Interviewer: The target is a DUF559 domain-containing protein from an Anaerolineaceae bacterium: MTKPEMRRLAQNLRKTQTDAEQLLWSKLRSRELSGFKFRRQHPIDNYILDFYCNEAQLAIEIDGGQHAEKENIKMDEQRTALLNQKGIRVIRYWNNDVLENTDEVLEDILATLKEITSENGIH

The starting binder is a nanobody: QVQLQESGGGLVQPGGSLRLSCAASGDISSFIRTGWYRQSPGKQRELVATIFREGFTTHVYSVKGRFTISRENAKNAWYLQMNSLKPEDTGVYYCHAAISVDEFSWGQGTQVTVSS

This is the structural model for those sequences.
């Protein structure tokens, strides 16, 4: 893929991802999901996480349709492995699912948060 | 309490296929999410695929295009069709359910070994 083609793809991916990110943030901000605090665009080492909850050490990533390419898959696997080594669990949703199935995504995020915090706090 | 039981694991050559089944002891139609995780020796348990009550699915990128998850509410079961298996797919596969926001269940695991 040429440099100009890569630039156009990056622009399109960011635009689509911004819509899904804005929608999901509107539901997560200000502790609106059962009191869990999320931060967006959270920096960690050389990566920026779409959303992060420190209490659960849970990262949420919104993925575009370009992740089917071999190079993108490899980079996403390396990112996830590094975050897991830091004790950060990563869950991902497709742009389409965030935009079209928002309530179901939120229910899944909440279930994931509760499962994590239950595991950490009950023995 | 909902109990989960995996089946369909085994030994297979690279490039081969297996179909995992998870049977639940009760009605799964209201479960938020059902899915599969796997764990290789010395590694953390990782998500493989999930399918939601509403029917949409997720996969980790390393298995996308090779594994397909499905859910049959009428049979209280969900499945993982694994094609084009690779040695790195070797591990113990666990079915998992988020029954509600406060209730979860794990299977006991089934071994999948991909080796020549």

Designer: All structures and outcomes here are computed predictions, plausible but unverified by measurement.

Interviewer: How does the binder substitution F52H affect recognition of the target?

Designer: Predicted recognition improves. In CDR2, phenylalanine rests against the target's D108. Histidine keeps that contact, reaches target E104 and hydrogen-bonds to E107, so a polar ring seems to suit this acidic helix. Binder F56 and T58 also gain contact with target Y93. F52H enters the working design.

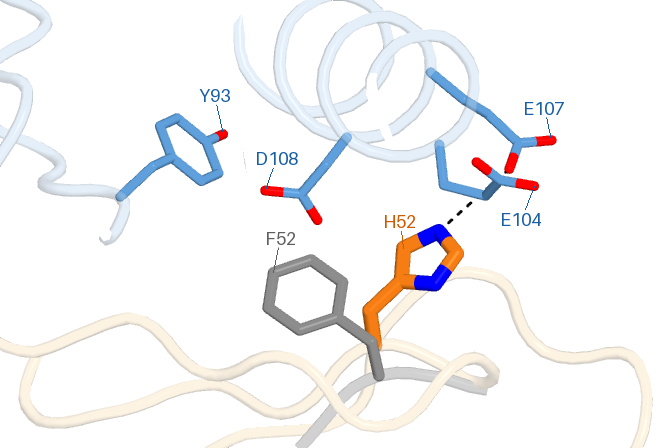
F52H, with the old side chain gray, the new one orange, and target Y93, E104, E107 and D108 blue. The close-ups each come from a single predicted structure, whose polar contacts are dashed; a bond that most other predictions lack is treated as absent in the text.

Interviewer: Evaluate the effect of F56H on affinity.

Designer: Predicted affinity decreases sharply. This CDR2 phenylalanine nestles among target Y93, D97, N101, E104 and V105, whereas histidine only grazes W94 and D97. The smaller, more polar ring probably fills that space poorly. F56 stays.

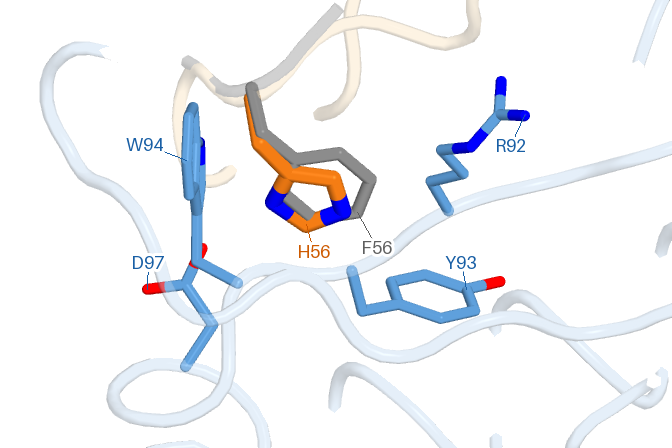
F56H, with the old binder laid onto the new pose, near target R92, Y93, W94 and D97.

Interviewer: Is binding lost with I32T?

Designer: Yes, modelled binding declines, so I32 stays in CDR1. Both side chains touch target E107, so the contacts offer no clear explanation.

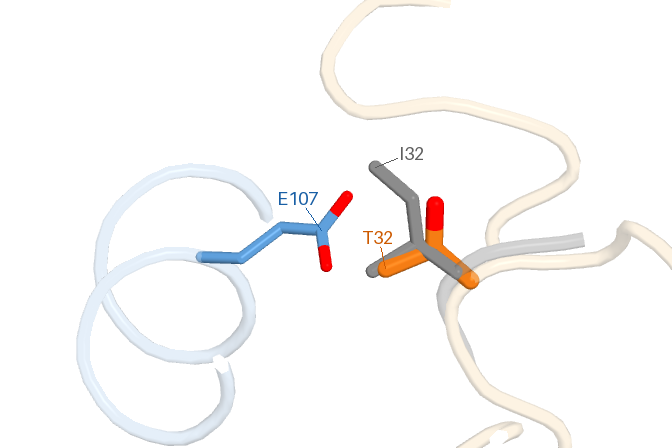
I32T beside target E107.

Interviewer: Would an F104V variant lose grip on the target?

Designer: Yes, its grip is expected to loosen. The binder's F104, in CDR3, lies against target A111 and E115. Valine reaches only E115, and binder H52 loses contact with target D108. A short branch probably covers the helix less well than a ring, so F104 remains.

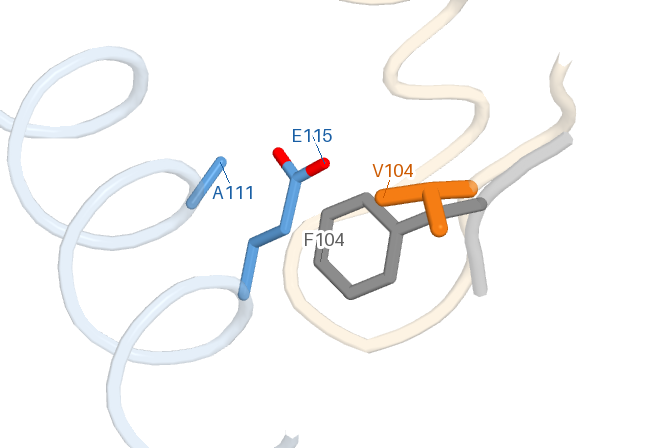
F104V beside target A111 and E115.

Interviewer: Rate T58F as positive, negative or null for affinity.

Designer: Negative, the prediction suggests. This CDR2 threonine touches target R92 and Y93, while phenylalanine keeps only R92. Binder Y61 and V101 also lose packing against target D63 and A111, respectively. The bulk may fit poorly against the target's strand. T58 is kept.

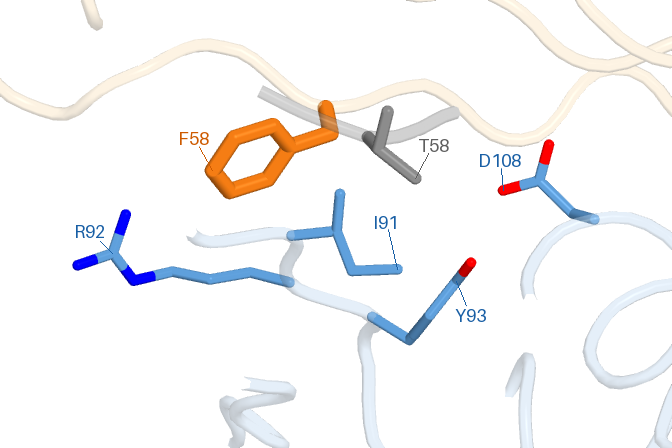
T58F with target I91, R92, Y93 and D108.

Interviewer: Can I order E54R without worrying about losing binding?

Designer: Binding is predicted to hold about steady. In CDR2, E54 sits near the target's E104, another negative charge. Arginine forms a salt bridge with it and a hydrogen bond to target N101. Those attractive contacts bring no clear gain, perhaps because confining a long, flexible side chain has a cost. The working design is unchanged.

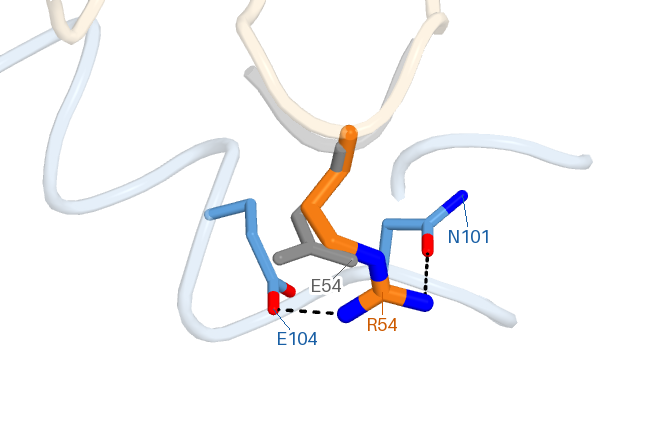
E54R near target N101 and E104.

Interviewer: Help me understand what F56Q does to recognition.

Designer: Modelled recognition suffers badly. Glutamine hydrogen-bonds to target N101 and still touches D97, but gives up Y93, E104 and V105. Binder R33 also loses a salt bridge to target E115. The new bond apparently cannot replace the ring's broad packing, so F56 stays.

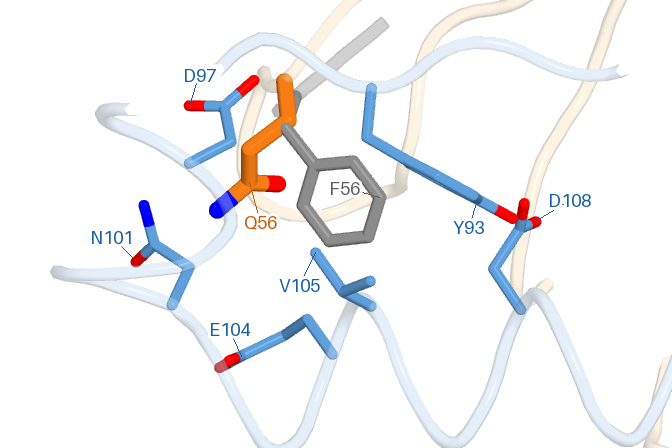
F56Q among target Y93, D97, N101, E104, V105 and D108.

Interviewer: What is the effect of F104Q on affinity?

Designer: Predicted affinity decreases. Glutamine keeps the ring's contact with target E115 but not with A111. Binder H96 also loses its hydrogen bond to target E115, and binder V101 no longer touches target A111. A flexible, polar side chain probably covers this patch less well. F104 is kept.

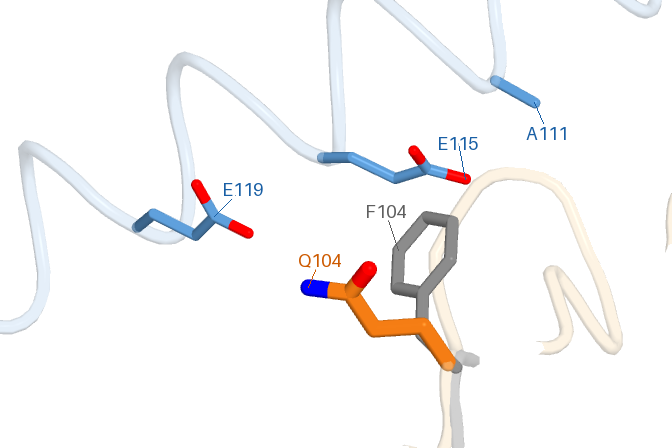
F104Q near target A111, E115 and E119.

Interviewer: Is binding lost with D102E?

Designer: No, it is essentially preserved in the prediction. Either acid at this CDR3 position pairs with target K114, so the extra length seems to add little. D102 is retained.

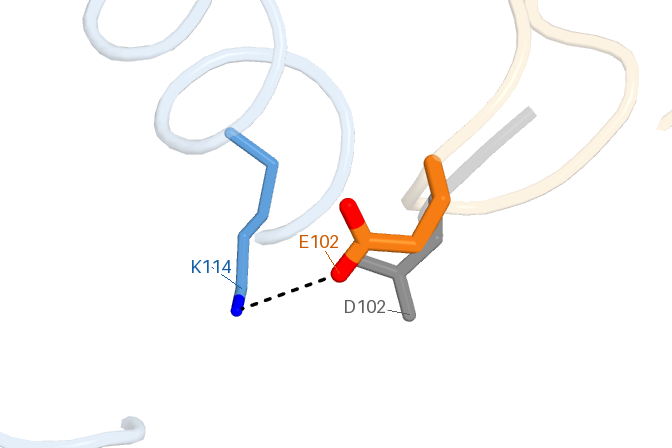
D102E beside target K114.

Interviewer: Would the binder lose grip with E54S?

Designer: No, its computed grip tightens. Serine still touches target E104, without the like-charge repulsion, although binder F56 loses contact with target N101. Arginine also removes that repulsion without a clear benefit, so being small and neutral may be what matters. E54S joins F52H in the working design.

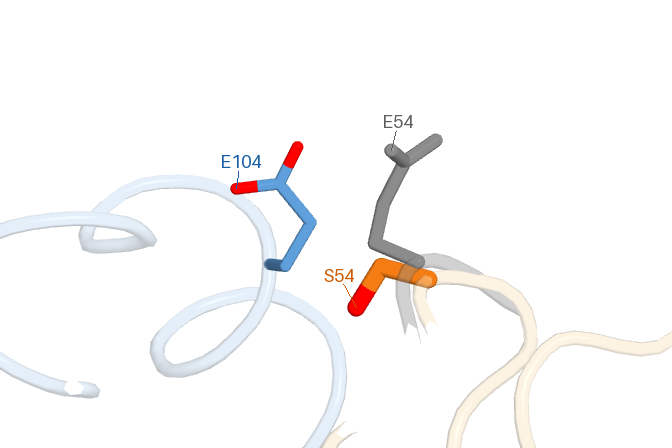
E54S beside target E104.

Interviewer: How would you rate R33S for affinity?

Designer: Most likely null, going by the prediction. This CDR1 arginine forms salt bridges with target D108 and E115, and hydrogen-bonds to T112 and the D108 backbone. Serine only hydrogen-bonds to D108, and binder F56 loses contact with that residue. A new hydrogen bond from binder W106 to target E115 may compensate. With no clear gain this round, R33 remains.

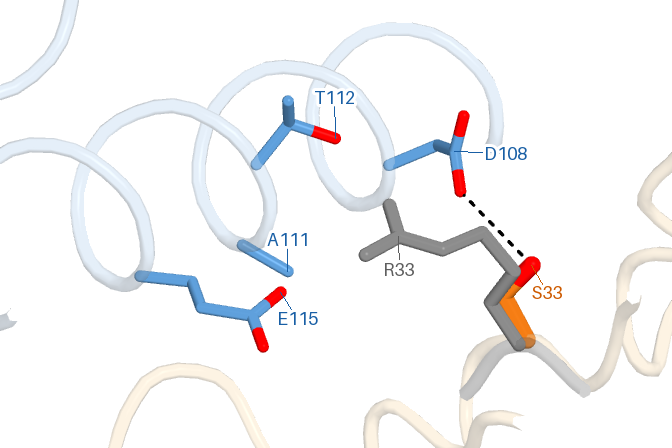
R33S with target D108, A111, T112 and E115.

Interviewer: Can I order F104G without risking binding?

Designer: No, binding is expected to drop. Glycine gives up the ring's contacts with target A111 and E115 and makes no lasting ones of its own. Binder H96 also stops resting against E115. A new contact between binder L47 and target I91 apparently cannot make up the loss. F104 stays.

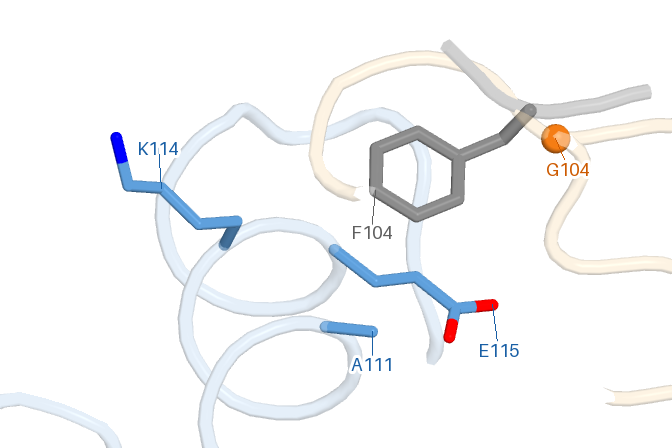
F104G near target A111, K114 and E115.

Interviewer: I wonder how F56K affects recognition.

Designer: Predicted recognition suffers severely. Lysine touches target W94 and D97 but loses Y93, E104, V105 and D108, and forms no salt bridge despite the nearby acids. Binder R33 also loses its hydrogen bonds to target T112 and the D108 backbone. Opposite charge seems a poor substitute for a hydrophobic ring here, so F56 is kept.

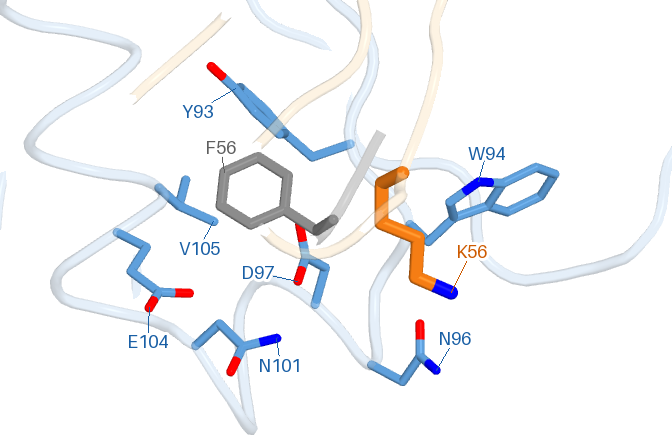
F56K among target Y93, W94, N96, D97, N101, E104 and V105.

Interviewer: Evaluate V101M for its effect on affinity.

Designer: Computed affinity increases. This CDR3 valine touches target L110 and A111. Methionine keeps both and extends to E107, probably because its longer, flexible, nonpolar side chain can follow the helix surface. V101M is carried forward with F52H and E54S.

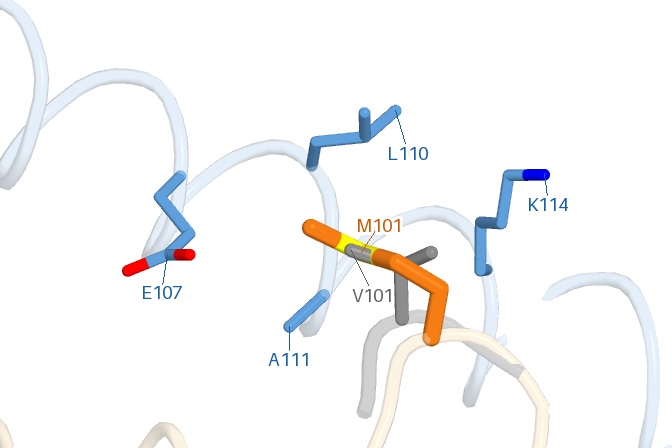
V101M beside target E107, L110, A111 and K114.

Interviewer: Is binding lost with H52N?

Designer: Yes, modelled binding declines. Histidine lies against target E104 and D108, hydrogen-bonding to E107 and the E104 backbone. Asparagine merely brushes E104 and E107, and binder S54, F56 and T58 lose some of their contacts, though others appear. Polarity alone seems insufficient without the ring's reach and shape. H52 stays.

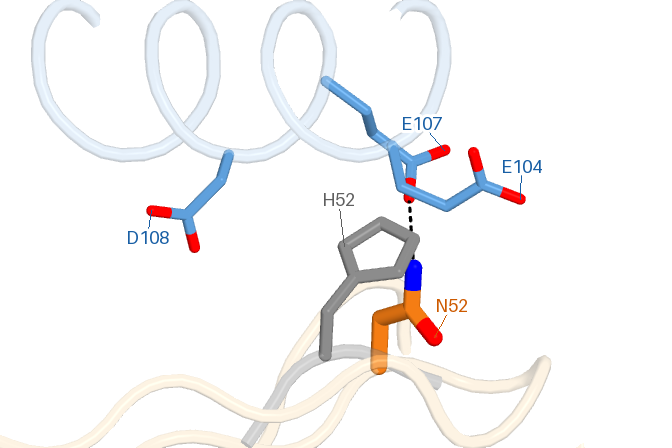
H52N near target E104, E107 and D108.

Interviewer: If the F104L variant were made, would it lose grip?

Designer: Yes, its predicted grip loosens greatly. In the working design, the phenylalanine now meets target K114 and E115, and leucine keeps only E115. Binder F56 and M101 lose target D97 and A111, respectively, although binder Y37 gains a hydrogen bond to E115. Hydrophobicity alone seems not to replace the ring, but the contacts don't clearly explain why this setback exceeds glycine's. F104 remains.

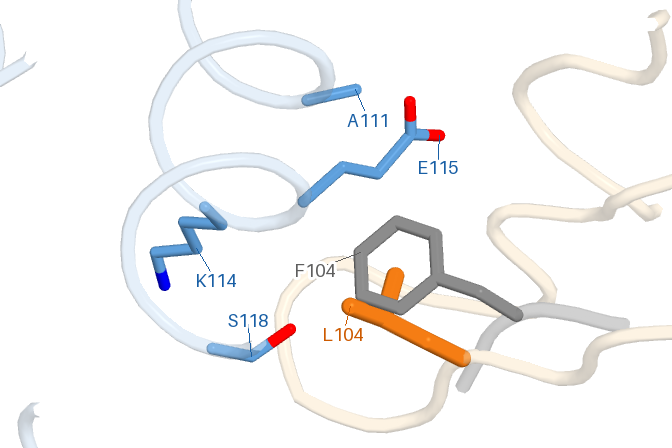
F104L with target A111, K114, E115 and S118.

Interviewer: Which design comes out best overall?

Designer: The one carrying F52H, E54S and V101M: QVQLQESGGGLVQPGGSLRLSCAASGDISSFIRTGWYRQSPGKQRELVATIHRSGFTTHVYSVKGRFTISRENAKNAWYLQMNSLKPEDTGVYYCHAAISMDEFSWGQGTQVTVSS

It is predicted to be far better than the start, with moderate confidence in the modelled interface.

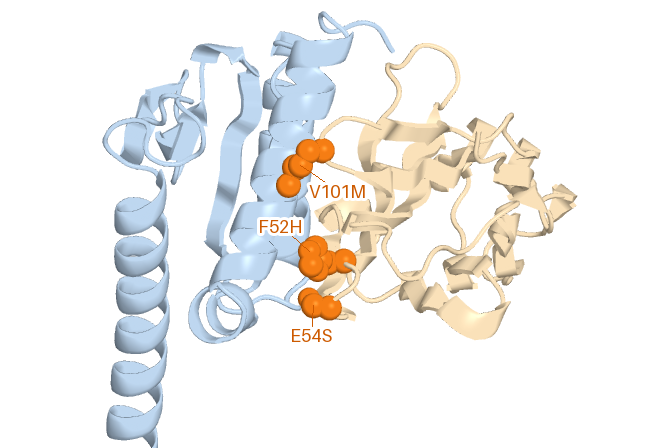
The whole final complex, with the target pale blue, the binder pale orange and the side chains that differ from the start as orange spheres.

Interviewer: What does this target want from a binder?

Designer: The predictions favor close coverage of the target's helical face from E104 to E115 and the neighboring strand around Y93. On the binder, that means phenylalanines at 56 and 104, a hydrogen-bonding histidine at 52, a small neutral residue at 54 and a long nonpolar one at 101. They also prefer isoleucine to threonine at 32, and threonine to a bulky ring at 58.

Binder R53 pairs with target E107, binder H96 bonds to target E115, and framework Y61 and K64 engage target D63, though no round tests their importance. Binder position 33 tolerates serine, and 102 accepts either acid.

The predictions argue against polar or charged replacements at 56, smaller nonaromatic ones at 104, asparagine at 52 and an acid at 54. Although this surface is acidic, they favor side chains that fit it over simply adding positive charge.